Biochemist: An arginine on a beta strand stands out at this site, with a valine and an isoleucine beside it. It belongs to the large ribosomal subunit protein bL17m of Geodia barretti.

The target sequence is: MRHGWKFRRLGRDTVHRRALLKNLATALIKHERIVTTLAKAKELRRVGDKMITLGKRNTPGSRAEAECWMREHSLVPKLFGELSLRYEGRAGGYTRLLHIPNRVGDNAKMAVVELVDNS

The starting minibinder, 66 residues long, is: GKSRRERLKDDLLEFISDYMMENGLSFAPVSELLRQFKKYLKEEGSPFTAEDVDELHASGAWYLNQ

How does it sit?

Structural biologist: Every structure and binding effect we discuss is computed, not measured. The binder's first helix lies against the target's loop around Pro101 and Val104. Binder Ala28 and Val30 make backbone hydrogen bonds with target Val35 and that arginine, Arg33, while the binder's tail reaches target Leu98 and Ile100.

Biochemist: The first trial is M20F+W62A. Binder Met20 rests on target Val35 and Met110, and binder Trp62 on target Ile100. What happens?

Structural biologist: The pair is predicted to bind worse, with no reliable placement. A rigid ring may fit poorly where methionine bends, or alanine may leave a gap; the effects cannot be separated.

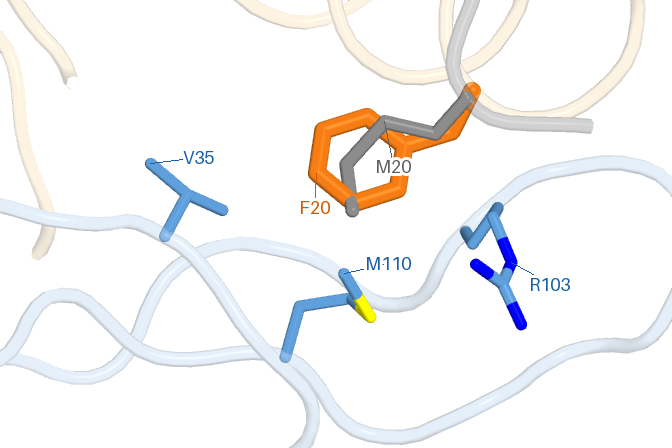
M20F near target Val35, Arg103 and Met110, with the old side chain gray, the new one orange and target residues blue. In every panel, a dashed line is a polar contact in that particular model; some don't hold up in repeat predictions, and the text doesn't count them.

Biochemist: What about L33N? Leu33, in the binder's second helix, contacts target Val35.

Structural biologist: It is predicted to bind far worse, and the docking becomes uncertain. Polar asparagine is probably a poor cover for a hydrophobic valine.

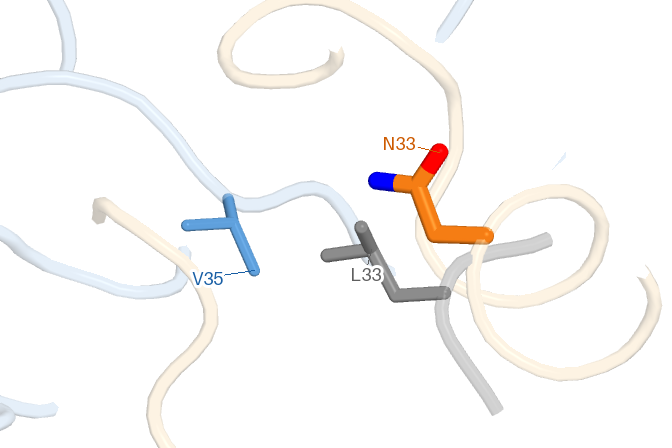
L33N overlaid on the earlier pose, beside target Val35.

Biochemist: Q66H changes the binder's terminal glutamine, which has no lasting target contact.

Structural biologist: Predicted binding is about the same. Histidine finds no steady partner either, though target Ile34 trades binder Val30 for Pro29. The starting design remains the incumbent, our best so far.

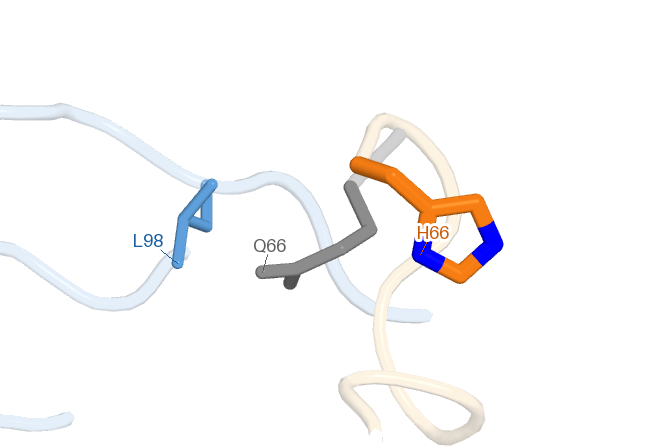
Q66H with target Leu98.

Biochemist: And S26W+S31V? Binder Ser26 hydrogen-bonds through its backbone to target Thr36, and binder Ser31 grazes target His31.

Structural biologist: Together they are predicted to bind worse, without a dependable pose. Both replace small polar side chains with hydrophobic ones, and either could be responsible.

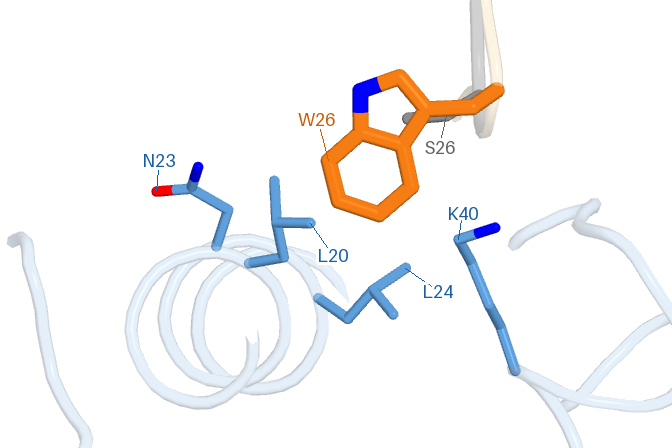
S26W near target Leu20, Asn23, Leu24 and Lys40.

Biochemist: Take M20E+F27Y. Binder Met20 covers target Val35 and Met110, while binder Phe27 nestles among target Leu20, Asn23, Leu24, Ala27 and Thr36.

Structural biologist: This variant is predicted to bind far worse, and its position is unresolved. Burying a charge or a hydroxyl in largely nonpolar surroundings could be costly, but neither mutation is isolated.

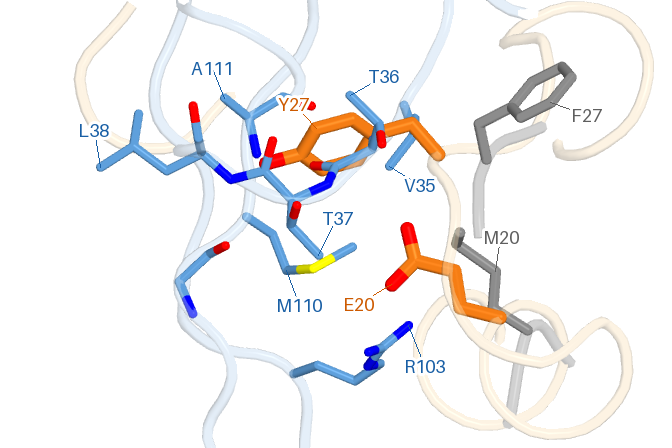
M20E+F27Y overlaid on the earlier pose, with target residues including Val35, Thr36 and Met110.

Biochemist: How does V30A fare? Besides its backbone bond, binder Val30 lies against target Arg33, Ile34 and Val112.

Structural biologist: It is predicted to bind worse, with no trustworthy pose. Alanine has the same backbone groups, so the valine's shape probably matters.

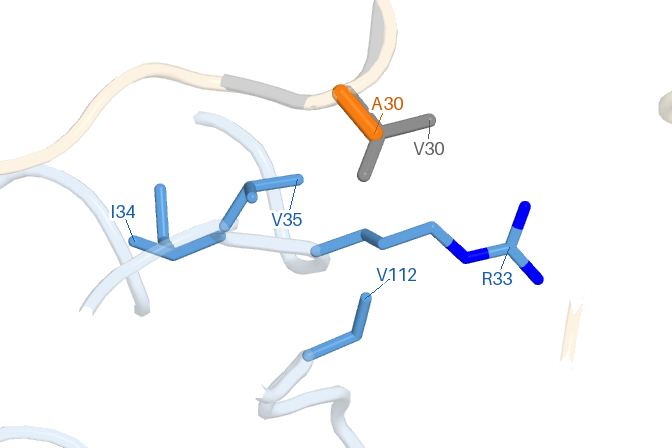
V30A with target Arg33, Ile34, Val35 and Val112.

Biochemist: L33K returns to the binder leucine on target Val35.

Structural biologist: Lysine is predicted to bind far worse, again with uncertain docking. Taken with asparagine, that suggests a need for a nonpolar side chain here, whether for the interface or the binder's own fold.

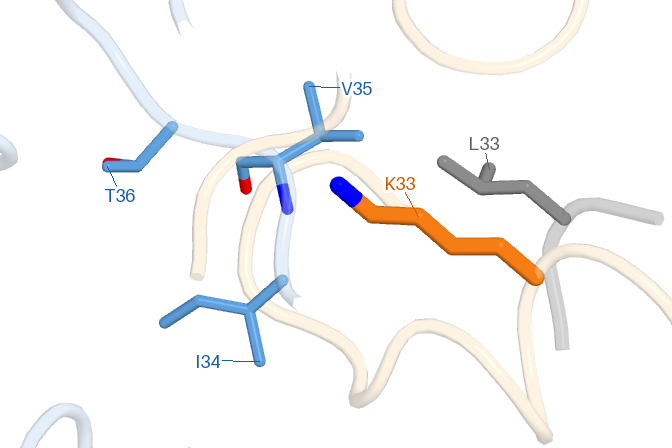
L33K overlaid on the earlier pose, near target Ile34, Val35 and Thr36.

Biochemist: What of A28Y, where the binder's alanine pairs backbone to backbone with target Val35?

Structural biologist: Predicted binding is essentially unchanged, so the incumbent stays. Tyrosine keeps the pairing, and binder Met21 picks up target Gly105. Position 28 seems to work through its main chain.

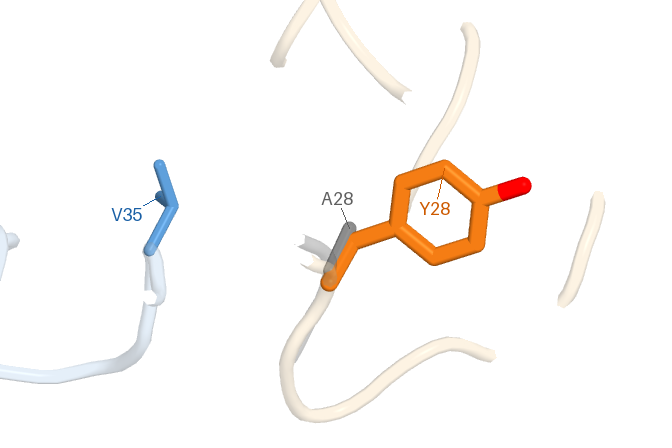
A28Y beside target Val35.

Biochemist: Then L13F. Leu13, in the binder's first helix, touches target Pro101.

Structural biologist: It is predicted to bind better and becomes the incumbent. Phenylalanine reaches both target Ile100 and Pro101, plausibly covering more hydrophobic surface. Binder Tyr63 also gains a hydrogen bond to target Arg33, while binder Trp62 leaves target Ile100 and binder Asn65 loses its bond to the backbone of target His99.

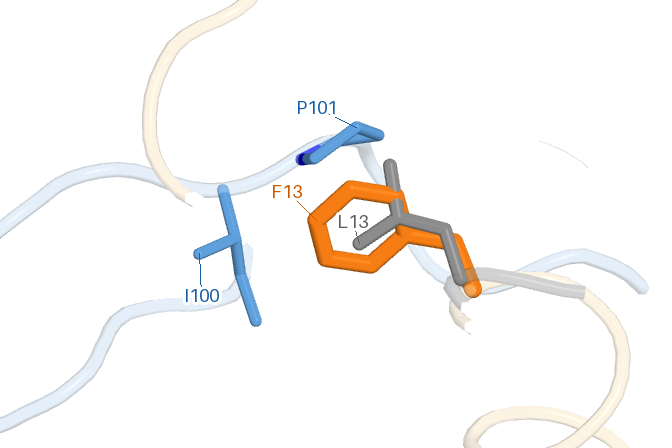
L13F with target Ile100 and Pro101.

Biochemist: And H57D? In the incumbent, His57 of the binder's third helix leans on target Arg33 and hydrogen-bonds to it.

Structural biologist: Aspartate is predicted to bind better, and joins Phe13 in the incumbent. It forms a salt bridge with target Arg33, whose positive charge likely favors a carboxylate over a mostly neutral histidine. Binder Trp62 also returns to target Ile100.

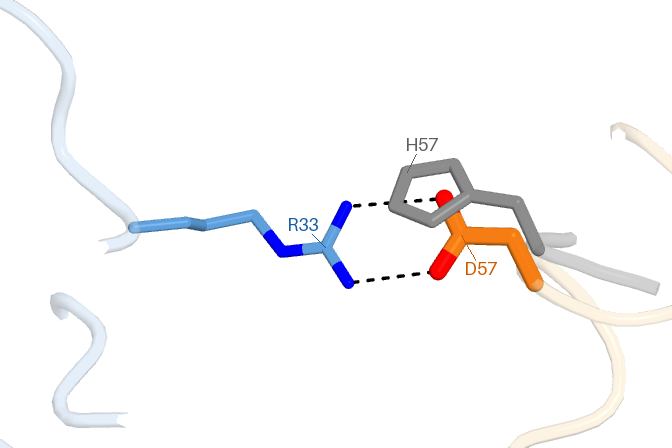
H57D with target Arg33.

Biochemist: Consider S26D+L64K. Binder Ser26 has its backbone bond to target Thr36. Binder Leu64 pairs with the backbone of target His99 and lies against that residue, Ile100 and Pro101.

Structural biologist: The combination is predicted to bind better, and both mutations carry forward. Binder Asp26 keeps the backbone bond, touches target Leu20 and forms a salt bridge with target Lys40. Binder Lys64 moves to target Leu98 and pairs with target Glu114, despite the like charge of target Arg96 nearby. Binder Tyr63 now rests on that glutamate too.

The new charge pairs may outweigh lost packing, as binder Met20, Val30 and Trp62 leave target Val35, Val112 and Ile100, respectively. Neither mutation can take sole credit.

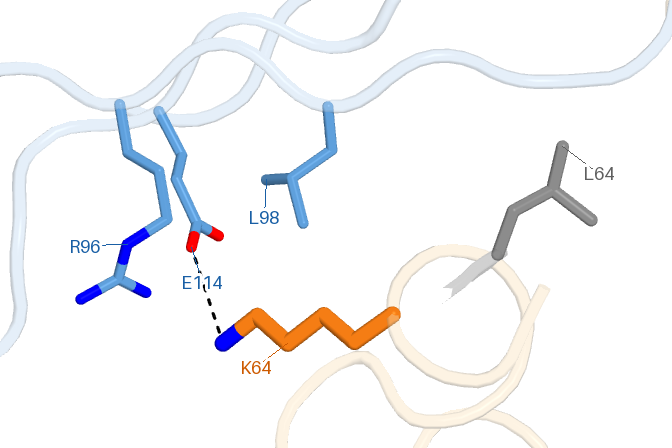
L64K with target Arg96, Leu98 and Glu114, the old binder overlaid on the new pose.

Biochemist: P29D alters a binder loop proline that sits against target His31 and Ile34.

Structural biologist: It is predicted to bind far worse, with no convincing placement. Proline may both supply nonpolar contact and brace the backbone between the hydrogen-bonding binder residues Ala28 and Val30.

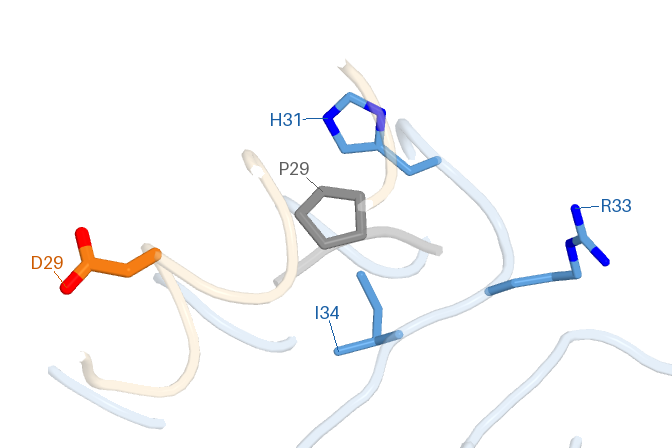
P29D overlaid on the earlier pose, near target His31, Arg33 and Ile34.

Biochemist: How about Y63E? Binder Tyr63 hydrogen-bonds to target Arg33 and Glu114, and lies across target Leu98, Val112 and Glu114.

Structural biologist: Glutamate is predicted to bind far worse. It holds no steady contact and the pose shifts. Binder Asp26 leaves target Leu20, and binder Lys64 loses its salt bridge. An acid probably suits neither the hydrophobic patch nor target Glu114.

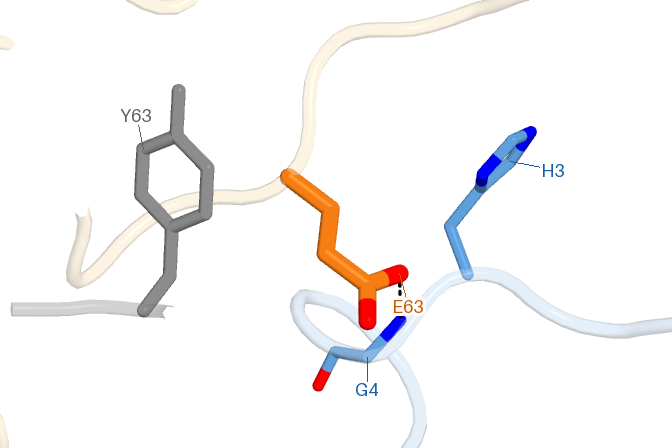
Y63E with target His3 and Gly4, the old binder overlaid on the new pose.

Biochemist: Now D26T+G60D. Binder Asp26 contacts target Leu20, Thr36 and Lys40, while binder Gly60 just brushes target Arg33.

Structural biologist: The pair is predicted to bind far worse. Binder Thr26 retains only the backbone bond, and Asp60 finds no stable partner. Losing the salt bridge to target Lys40 is a plausible cause, but so is losing glycine's flexibility.

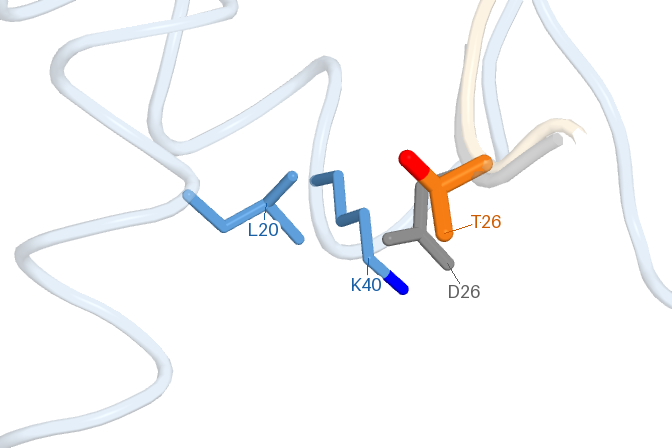
D26T with target Leu20 and Lys40.

Biochemist: And V30E+Q66M? Binder Val30 meets target Arg33 through backbone and side chain, and binder Gln66 now skims target His99 and Pro101.

Structural biologist: This one is predicted to bind far worse. Yet binder Glu30 keeps those contacts and adds a salt bridge to target Arg33, and binder Phe13 gains target Asn102. Binder Met66 has no lasting contact. The contacts do not explain the decline, and neither mutation can be singled out.

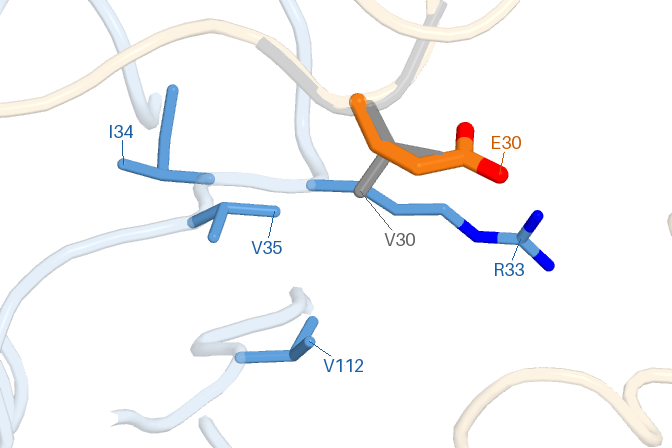
V30E with target Arg33, Ile34, Val35 and Val112.

Biochemist: Y63M replaces the binder tyrosine spanning target Arg33, Leu98, Val112 and Glu114.

Structural biologist: It is predicted to bind far worse. Methionine touches target Arg33, Leu98 and Val112 but loses the hydrogen bonds, and binder Lys64 parts from target Glu114 and Arg96. Hydrophobic contact alone seems insufficient.

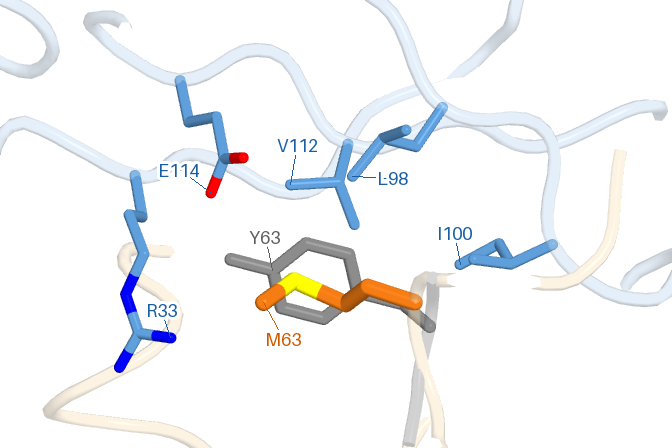
Y63M with target Arg33, Leu98, Ile100, Val112 and Glu114.

Biochemist: What about L25M? That binder loop leucine only grazes target Arg103.

Structural biologist: Predicted binding hardly moves, and the incumbent stays. Methionine is just as peripheral, which probably explains the indifference.

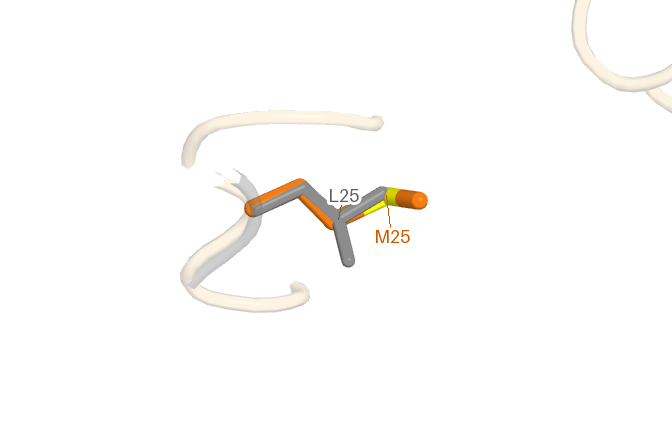
L25M, with no target residue close enough to draw.

Biochemist: Here is S31V by itself, at the binder serine that lightly touches target His31.

Structural biologist: It is predicted to bind far worse, with no reliable pose. So faint a contact does not explain that; perhaps branched valine disturbs the start of the binder's second helix. It may have contributed to the S26W+S31V result, though the incumbent differs.

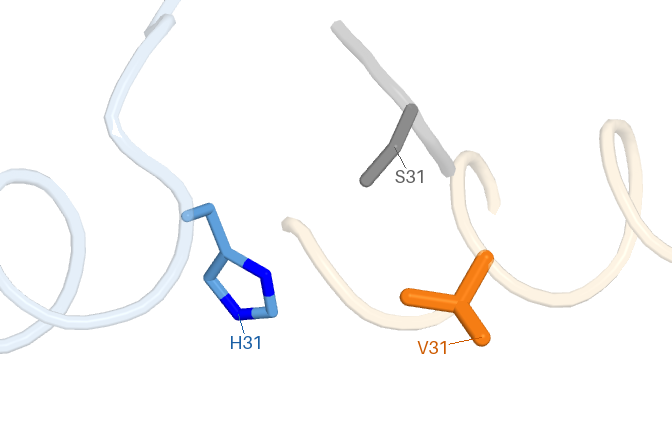
S31V overlaid on the earlier pose, beside target His31.

Biochemist: And Y63F? Binder Tyr63 covers target Leu98 and Val112 and hydrogen-bonds to target Arg33 and Glu114.

Structural biologist: Phenylalanine is predicted to bind worse, though less severely than methionine or glutamate. It lies on target Leu98, Ile100 and Val112, but the hydrogen bonds vanish, as does binder Lys64's salt bridge. Both ring and hydroxyl appear to contribute.

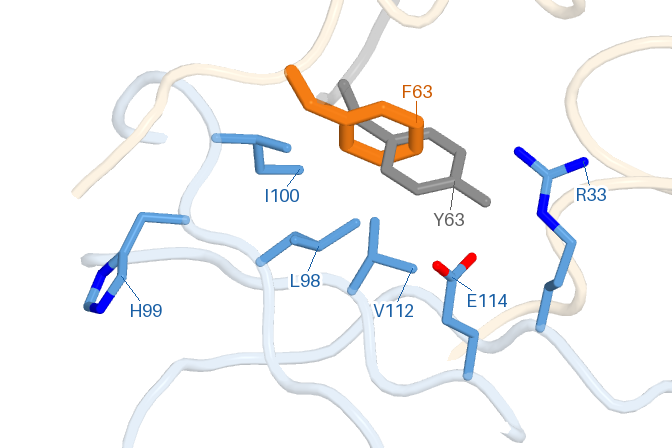
Y63F with target Arg33, Leu98, His99, Ile100, Val112 and Glu114.

Biochemist: Which design comes out best?

Structural biologist: The one carrying L13F+S26D+H57D+L64K. It is predicted to bind far better than the start, with a confidently modelled interface.

Its sequence is: GKSRRERLKDDLFEFISDYMMENGLDFAPVSELLRQFKKYLKEEGSPFTAEDVDELDASGAWYKNQ

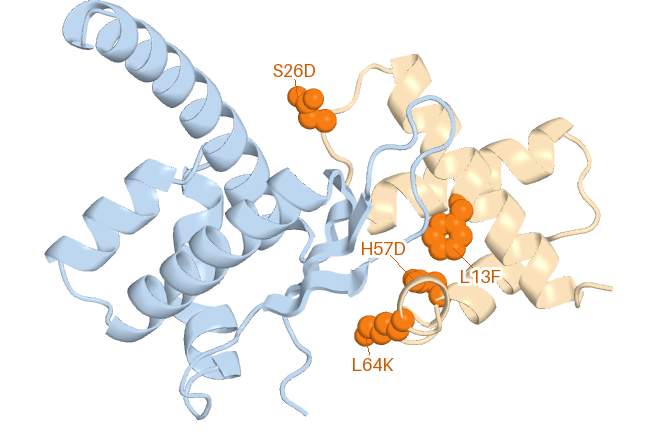
The final complex, with the target pale blue, the binder pale orange and side chains that differ from the start as orange spheres.

Biochemist: So what does this target want?

Structural biologist: The predictions favor backbone pairing with target Arg33 and Val35, supported by binder Pro29, Val30 and Leu33. They favor phenylalanine at binder position 13 over target Ile100 and Pro101, and tyrosine at 63 for both packing and hydrogen bonds. Binder Ser17, Met20, Met21 and Phe27 also line the interface, though none is varied alone.

Complementary charges are favored too: binder Asp57 for target Arg33 and, as a joint change, binder Asp26 and Lys64 for target Lys40 and Glu114. Binder positions 25, 28 and 66 tolerate the single mutations tried.

The predictions argue against polar side chains at binder position 33, aspartate at 29, alanine at 30, valine at 31, and giving up the tyrosine's ring or hydroxyl at 63.